# Point mutations in a minibinder against an anti-sigma factor antagonist

The starting design is a 73-residue minibinder that lays two helices against its target, an anti-sigma factor antagonist from an Armatimonadota bacterium. All structures and binding outcomes described here are computed, and none is measured.

Target sequence: MNFSVETYRLENGMPVVKLGGEVDVYTTPKMKEQLASLIESGSQRIAVDLSEVNYFDSTALGALIGALRRVKEQEGSILVIGAQPRVRRVFEVTGLDGVFEMYESADQVSKL

Starting design: MEEEIFDLGERLEDQGEFLVVLRRAVRRYRRAVRQGSPPAPQRARVLRELLRQFIRDLRVFAEELEREAREAQ

Predicted starting complex, target first:
Amino acid sequence: MNFSVETYRLENGMPVVKLGGEVDVYTTPKMKEQLASLIESGSQRIAVDLSEVNYFDSTALGALIGALRRVKEQEGSILVIGAQPRVRRVFEVTGLDGVFEMYESADQVSKL
Amino acid sequence: MEEEIFDLGERLEDQGEFLVVLRRAVRRYRRAVRQGSPPAPQRARVLRELLRQFIRDLRVFAEELEREAREAQ
């Protein structure tokens, strides 16, 4: 149980923040820390892997939107990988599937 | 280490960003209803759930501010 966060790099050098479990008001700070560290170090393109996330709530969404705003100030972007159907539905209902570039797998992102 | 954590002002900024997104989603939903093209009921349930989650976020934030105020005395 359950929440996990792991940061690693793809072969193309892109950092990935991989989350697992539930991302909510209590666990979002850990996601924010990893994103902030990457943004502050100058990363322009960051992938957030949600493939093992079964719950991604409004707090998590707000933090992700805030991180996107920050990375765009340095002309970067945040990519979302592997959102499961329940989580993807949340992006769709909010229109955030038109704001974040969404991919089904890390393999797709590693080709960029 | 802990000095690298964003302050509570940034958290409030995140909450504001989400509120803009939520407001747009709710307006879009209401517009569809007024035009006789009501969205699927599941869309309304997702929006309601997101609103309840946001209320929880704000409540937790307020509790944290109160705790910090007590510790600053």

On binder helix 1, Asp14 and Glu17 form salt bridges with target Lys32 and Arg69, while Phe18 and Val21 cover a largely nonpolar patch that includes target Leu61, Ile65 and Leu96. On helix 2, binder Val46, Leu47 and Leu50 rest against the surface around target Val90 and Val93. Further along, binder Gln53, Phe54 and Asp57 hydrogen-bond to the target stretch from Tyr55 to Thr59, and binder Arg56 and Val60 lie against target Val25 and Tyr26.

Each candidate is a single mutation of the incumbent, the best design up to that point, and is compared with it.

## 1. Glutamine 42 to glutamate

Mutating glutamine 42 to glutamate is predicted to strengthen binding. This helix 2 glutamine has no stable contact with the target, whereas the glutamate lies against target Arg89 and forms a salt bridge with it. The charge pair probably outweighs the loss of binder Arg56's packing on target Val25 and Tyr26. The candidate becomes the incumbent.

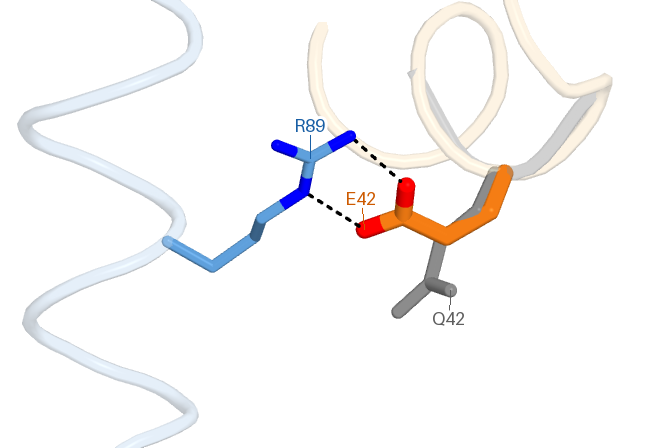
Glutamine 42 to glutamate beside target Arg89, with the old side chain in gray, the new one in orange and target residues in blue. Each close-up shows one of several predicted models, with close polar atoms joined by dashes; only those that persist from model to model count as bonds in the text.

## 2. Aspartate 57 to asparagine

With binder aspartate 57 changed to asparagine, the candidate outperforms the incumbent in silico. The aspartate on helix 2 engages only target Thr59. The asparagine hydrogen-bonds to target Asp57, Ser58 and Thr59 and touches Val25. A neutral amide that both donates and accepts hydrogen bonds plausibly suits the nearby target carboxylate better than a second negative charge.

Helix 1 also gains backbone hydrogen bonds, from binder Arg11 to target Val25 and from binder Gln15 to target Ser58 and Thr59. Binder Val21 loses contact with target Thr94, and binder Gln53 with target Tyr55. Asn57 is carried forward alongside Glu42.

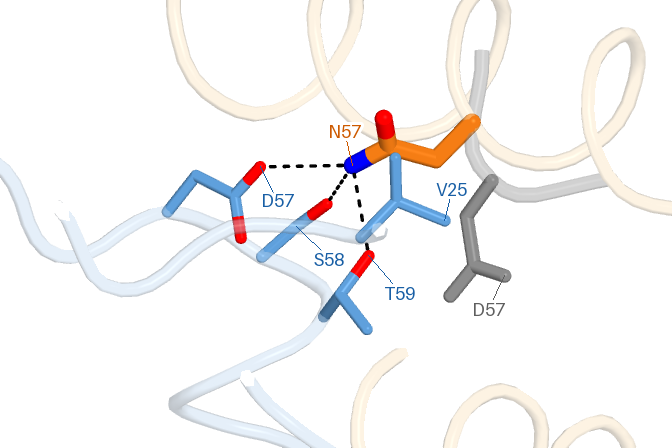
Binder aspartate 57 to asparagine, with target Val25, Asp57, Ser58 and Thr59.

## 3. Arginine 56 to valine

Arginine 56 to valine scores below the incumbent. In the incumbent, this helix 2 arginine hydrogen-bonds to target Tyr55. Valine is short and nonpolar and makes no lasting contact. Binder Gln53 takes up a bond to Tyr55, apparently without making up the loss, and Arg56 stays.

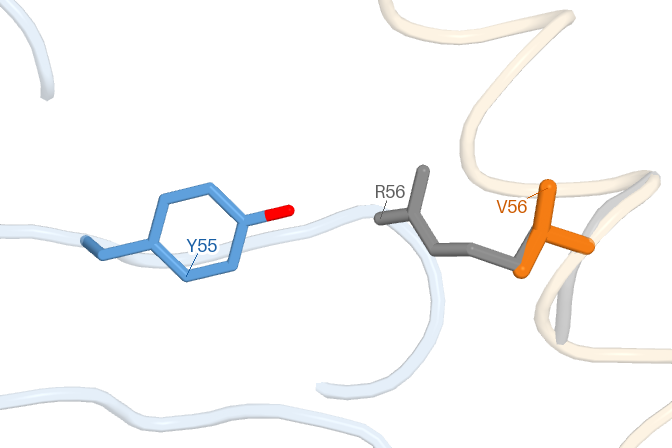
Arginine 56 to valine, with target Tyr55.

## 4. Arginine 24 to glutamate

Changing arginine 24 to glutamate is predicted to be harmless but brings no gain. Neither side chain at this helix 1 position holds a contact with the target, which likely explains why a charge reversal is tolerated. Binder Arg28 gains a hydrogen bond to the backbone of target Thr94 without evident benefit. The incumbent is kept.

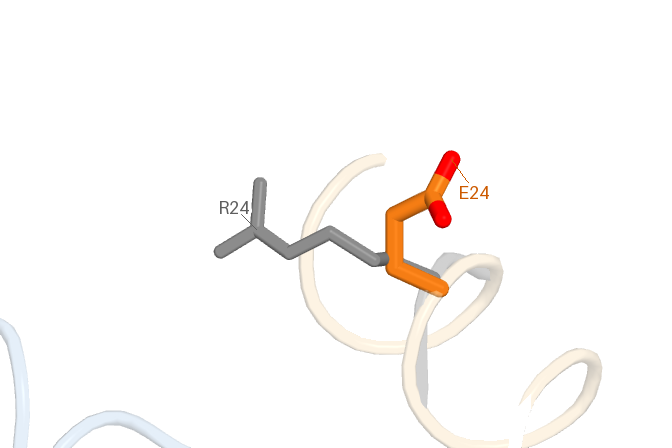
Arginine 24 to glutamate, with no target residue close enough to be drawn.

## 5. Glutamate 42 to histidine

The mutation of glutamate 42 to histidine is expected to reduce affinity. Histidine still touches target Arg89, but a hydrogen bond replaces the salt bridge, suggesting that the negative charge matters. The bonds from binder Arg11 and Gln15 to the target backbone also disappear. Glu42 is retained.

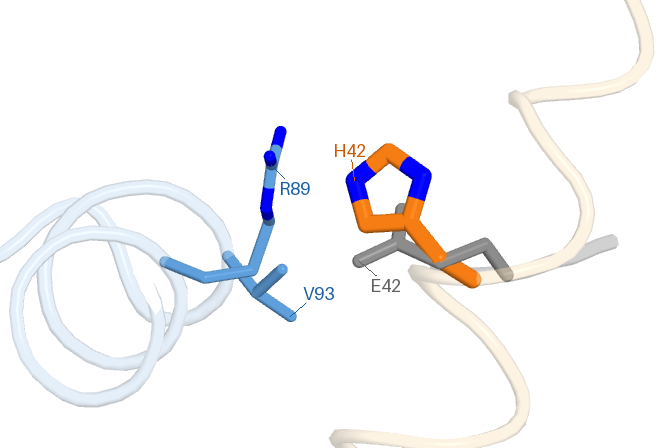
Glutamate 42 to histidine, with target Arg89 and Val93.

## 6. Phenylalanine 54 to glutamate

Phenylalanine 54 to glutamate underperforms the incumbent by a wide margin in silico. The helix 2 phenylalanine bonds to target Ser58 through its own backbone. Glutamate also hydrogen-bonds to Ser58, but the backbone contacts made by binder Arg11 and Gln15 are lost. A charge in place of a hydrophobic side chain may disturb packing between the binder's helices. The mutation is dropped.

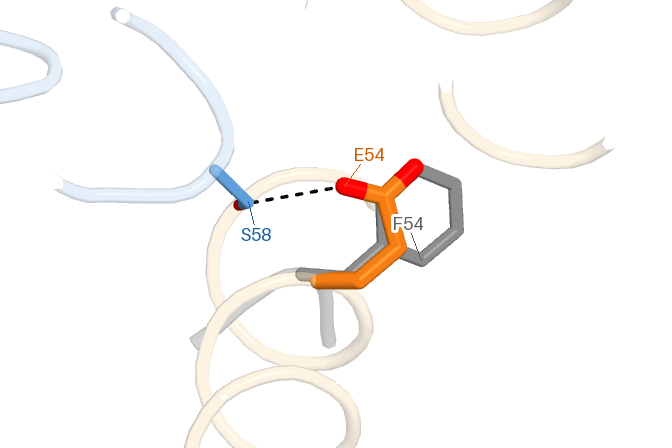
Phenylalanine 54 to glutamate, with target Ser58.

## 7. Arginine 28 to leucine

Replacing arginine 28 with leucine is predicted to weaken binding greatly. The helix 1 arginine only grazes target Val93, Thr94 and Gly95, and the leucine has no consistent partner. Elsewhere, binder Val21 and Gln53 regain their contacts with target Thr94 and Tyr55. These changes do not explain so large a decline. Arg28 remains.

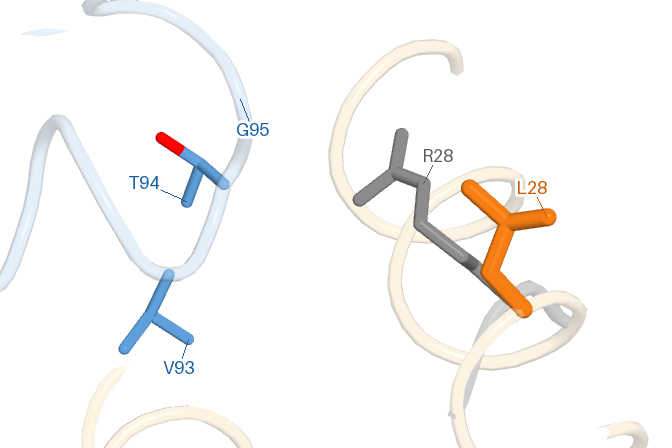
Arginine 28 to leucine, with target Val93, Thr94 and Gly95.

## 8. Asparagine 57 to histidine

The candidate with asparagine 57 mutated to histidine scores far below the incumbent. Histidine keeps the contact with target Val25 and the hydrogen bond to target Asp57, but loses the bonds to Ser58 and Thr59. Binder Arg11 and Gln15 also release the target backbone. The ring is probably too bulky to reproduce the amide's geometry, and the candidate is discarded.

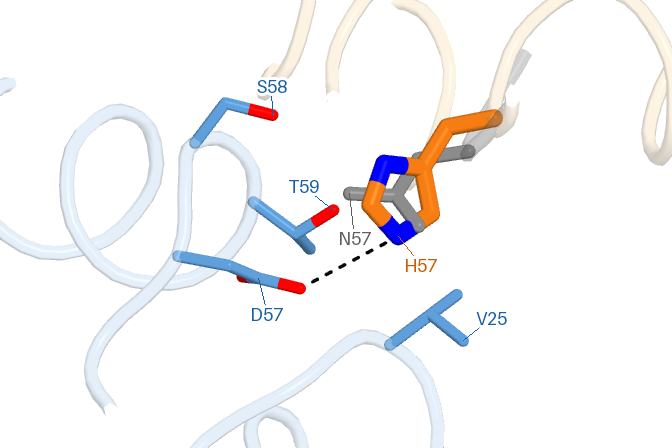
Asparagine 57 to histidine, with target Val25, Asp57, Ser58 and Thr59.

## 9. Glutamate 42 to glutamine

Reverting glutamate 42 to glutamine, now with Asn57 present, is predicted to be very harmful. Glutamine lies against target Arg89 without a salt bridge, and the Arg11 and Gln15 bonds from the binder to the target backbone are lost. Because the two side chains are nearly the same shape, the comparison points to charge as the useful property. Glu42 stays.

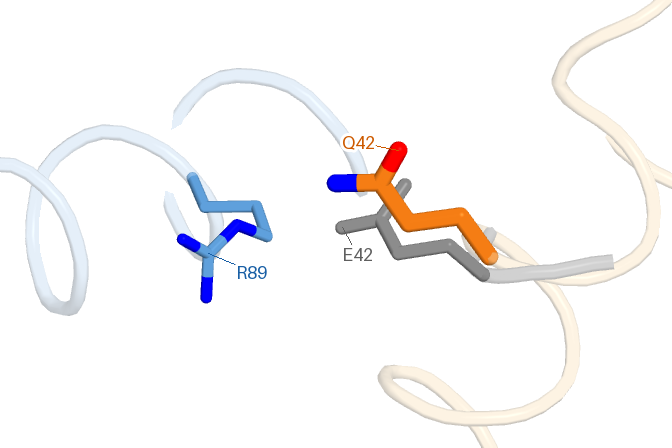
Glutamate 42 to glutamine, with target Arg89.

## 10. Asparagine 57 to glycine

Asparagine 57 to glycine underperforms in silico. With no side chain, the position only brushes target Val25 and Thr59 and gives up its hydrogen bonds, and binder Arg11 and Gln15 lose their backbone partners. The decline is smaller than with histidine, so a gap here may cost less than a poorly fitting group. The incumbent stands.

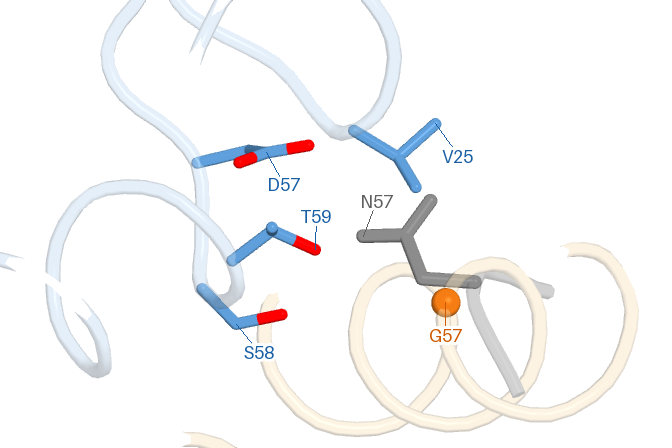
Asparagine 57 to glycine, with target Val25, Asp57, Ser58 and Thr59.

## 11. Glutamine 15 to leucine

A large reduction in affinity is expected from mutating glutamine 15 to leucine. The helix 1 glutamine hydrogen-bonds to the backbone of target Ser58 and Thr59, which a leucine side chain cannot do, and the leucine finds no stable contact. Binder Arg11, Phe18 and Phe54 also lose contacts, suggesting that Gln15 helps seat both helices. Gln15 is kept.

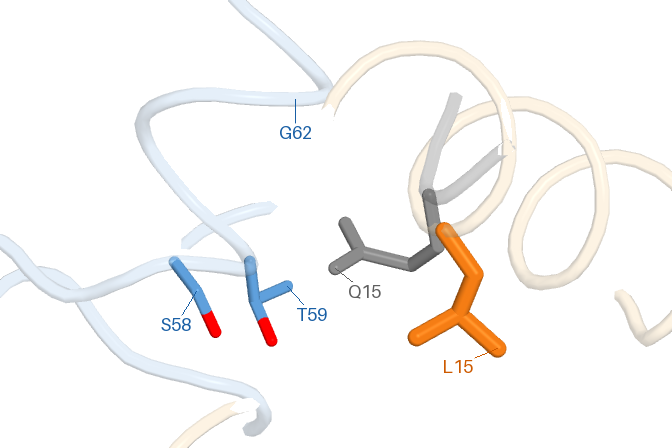
Glutamine 15 to leucine, with target Ser58, Thr59 and Gly62.

## 12. Glutamine 53 to glutamate

Glutamine 53 to glutamate is predicted to weaken binding sharply. On helix 2, the glutamine rests against target Asp57 and hydrogen-bonds to the backbone of Ser58. Glutamate bonds to and packs against target Tyr55 instead, while remaining beside Asp57, where like charges probably repel. Binder Gln15 loses its backbone bonds as well. The substitution that helps opposite target Arg89 is not adopted here.

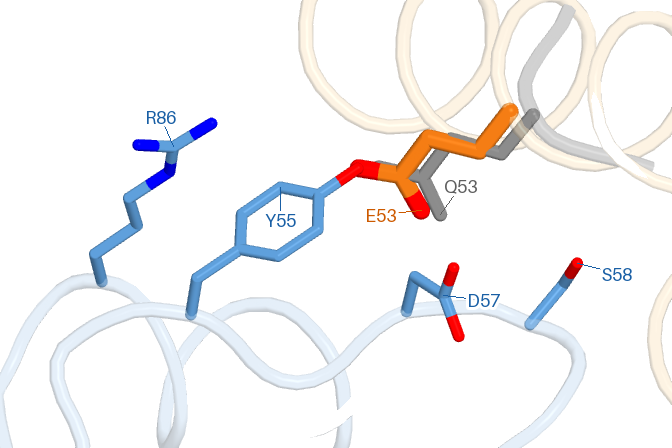
Glutamine 53 to glutamate, with target Tyr55, Asp57, Ser58 and Arg86.

## 13. Leucine 47 to phenylalanine

Mutating leucine 47 to phenylalanine yields a candidate that scores far below the incumbent. Both side chains contact target Val93 from helix 2, so the ring adds no partner. Hydrogen bonds are lost from binder Arg11 to target Val25, Gln15 to target Ser58, and Arg56 to target Tyr55. The extra bulk may shift how the binder sits. Leu47 is retained.

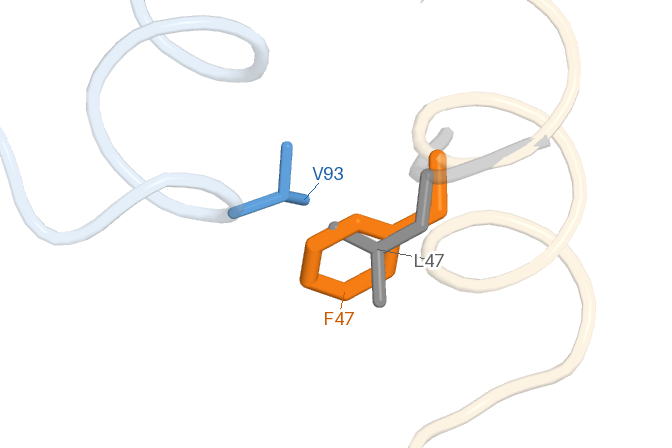
Leucine 47 to phenylalanine, with target Val93.

## 14. Arginine 56 to lysine

The change of arginine 56 to lysine is predicted to be harmful. Lysine preserves the positive charge but, like valine, loses the hydrogen bond to target Tyr55. Binder Arg11 and Gln15 also lose their hold on the target backbone. The two substitutions suggest that arginine's reach and guanidinium group matter more than charge alone. The incumbent is unchanged.

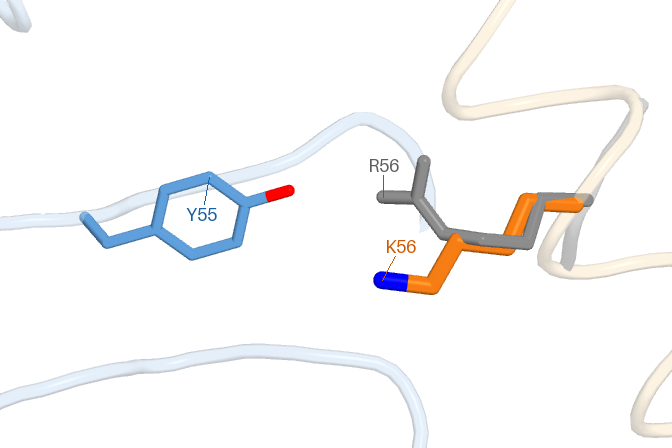
Arginine 56 to lysine, with target Tyr55.

## 15. Aspartate 14 to phenylalanine

Aspartate 14 to phenylalanine is expected to reduce affinity substantially. The helix 1 aspartate forms a salt bridge with target Lys32 and sits against Gly62 and Ala63. The ring spreads over target Thr28, Lys32, Thr59 and Ala63, but the salt bridge goes, as do the backbone bonds made by binder Arg11 and Gln15. Broader packing seems a poor exchange for these polar contacts, and Asp14 stays.

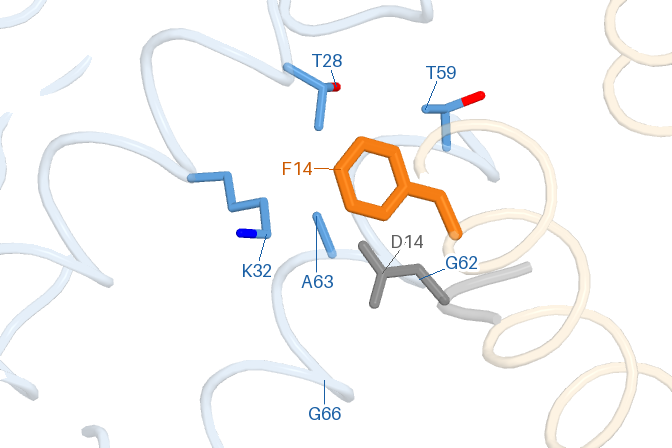
Aspartate 14 to phenylalanine, with target Thr28, Lys32, Thr59, Gly62, Ala63 and Gly66.

## 16. Arginine 43 to methionine

With arginine 43 changed to methionine, the design underperforms markedly in silico. The helix 2 arginine touches target Val93 and sits near the like-charged target Arg89. Methionine keeps the packing and removes that apparent repulsion, so the local contacts do not account for the result. The backbone bonds made by binder Arg11 and Gln15 are again lost. Arg43 is kept.

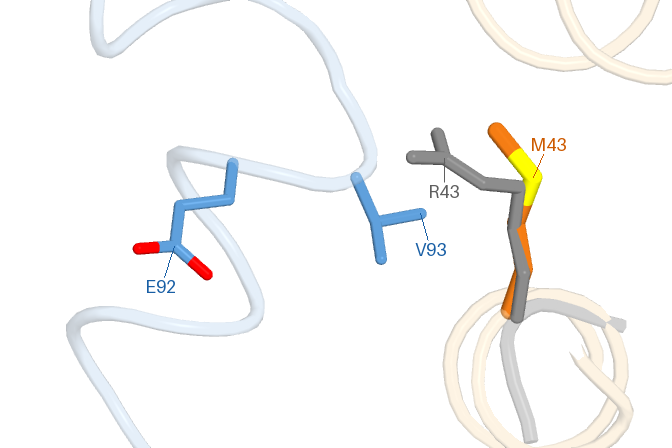
Arginine 43 to methionine, with target Glu92 and Val93.

## 17. Asparagine 57 to leucine

Asparagine 57 to leucine is predicted to weaken binding severely. Leucine has a similar shape and still contacts target Val25, but cannot hydrogen-bond to target Asp57, Ser58 or Thr59. Binder Gln15 still bonds to Ser58 and Thr59, though no longer to their backbone. Taken with aspartate, histidine and glycine, this suggests that the site prefers a compact, neutral amide. Asn57 remains.

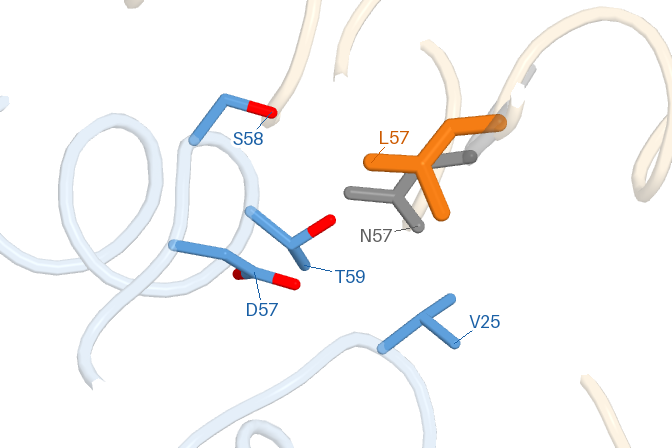
Asparagine 57 to leucine, with target Val25, Asp57, Ser58 and Thr59.

## 18. Phenylalanine 54 to isoleucine

The mutation of phenylalanine 54 to isoleucine scores about level with the incumbent. Isoleucine only skims target Ser58, and binder Asn57 loses its bond to target Thr59, while binder Gln15 gains contacts with both residues. Given the glutamate result, position 54 appears to need hydrophobic character more than an aromatic ring. The incumbent is kept.

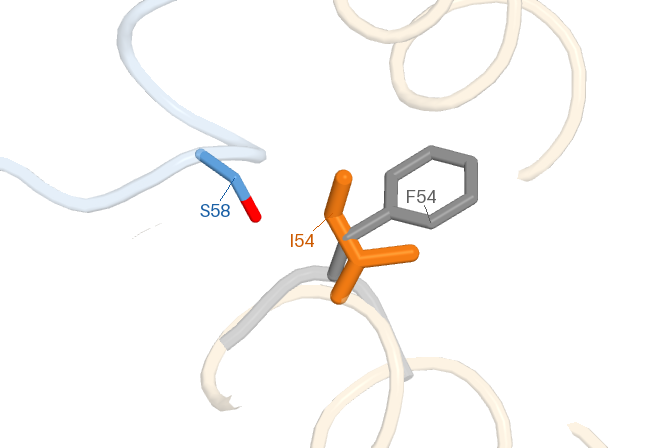
Phenylalanine 54 to isoleucine, with target Ser58.

## The best design

The best design is candidate 2, carrying glutamine 42 to glutamate and aspartate 57 to asparagine. It scores far above the starting design, and its interface is predicted with confidence.

Final design: MEEEIFDLGERLEDQGEFLVVLRRAVRRYRRAVRQGSPPAPERARVLRELLRQFIRNLRVFAEELEREAREAQ

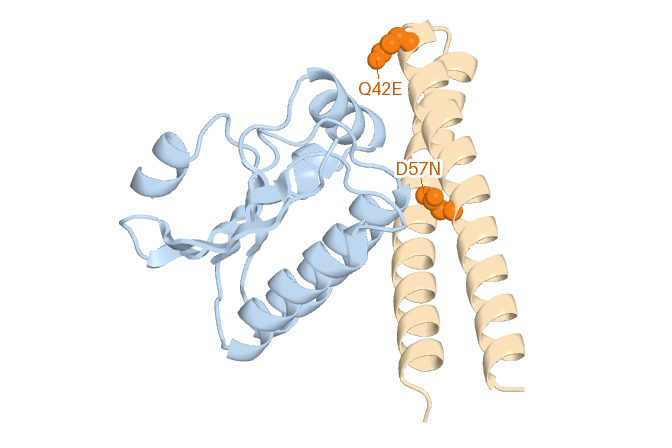
The whole final complex, with the target in pale blue, the binder in pale orange and the side chains that differ from the start as orange spheres.

## What the target wants from a binder

The predictions favor acidic side chains opposite the target's basic residues. Binder Glu42 pairs with target Arg89, and binder Asp14 with target Lys32. Binder Glu10, Glu13 and Glu17 add salt bridges to target Lys32 and Arg69, although these positions are not varied.

Around target Asp57, Ser58 and Thr59, the predictions favor neutral amides: binder Gln15, Gln53 and Asn57. Next to them, arginine at binder position 56 reaches target Tyr55. The hydrogen bonds from binder Arg11 and Gln15 to the target backbone vanish in many, though not all, of the poorer candidates, and appear worth preserving.

Nonpolar packing comes from binder Phe18 and Val21 around target Ile65, binder Val46, Leu47 and Leu50 around target Val90 and Val93, and binder Val60 and Phe61 at target Val25. Binder position 54 accepts phenylalanine or isoleucine, and position 24 tolerates a charge reversal.

The predictions disfavor negative charge at binder positions 53, 54 and 57, aromatic bulk at 14, 47 and 57, and leucine in place of the amides at 15 and 57. They also favor keeping binder Arg28 and Arg43, for reasons the contacts leave unclear.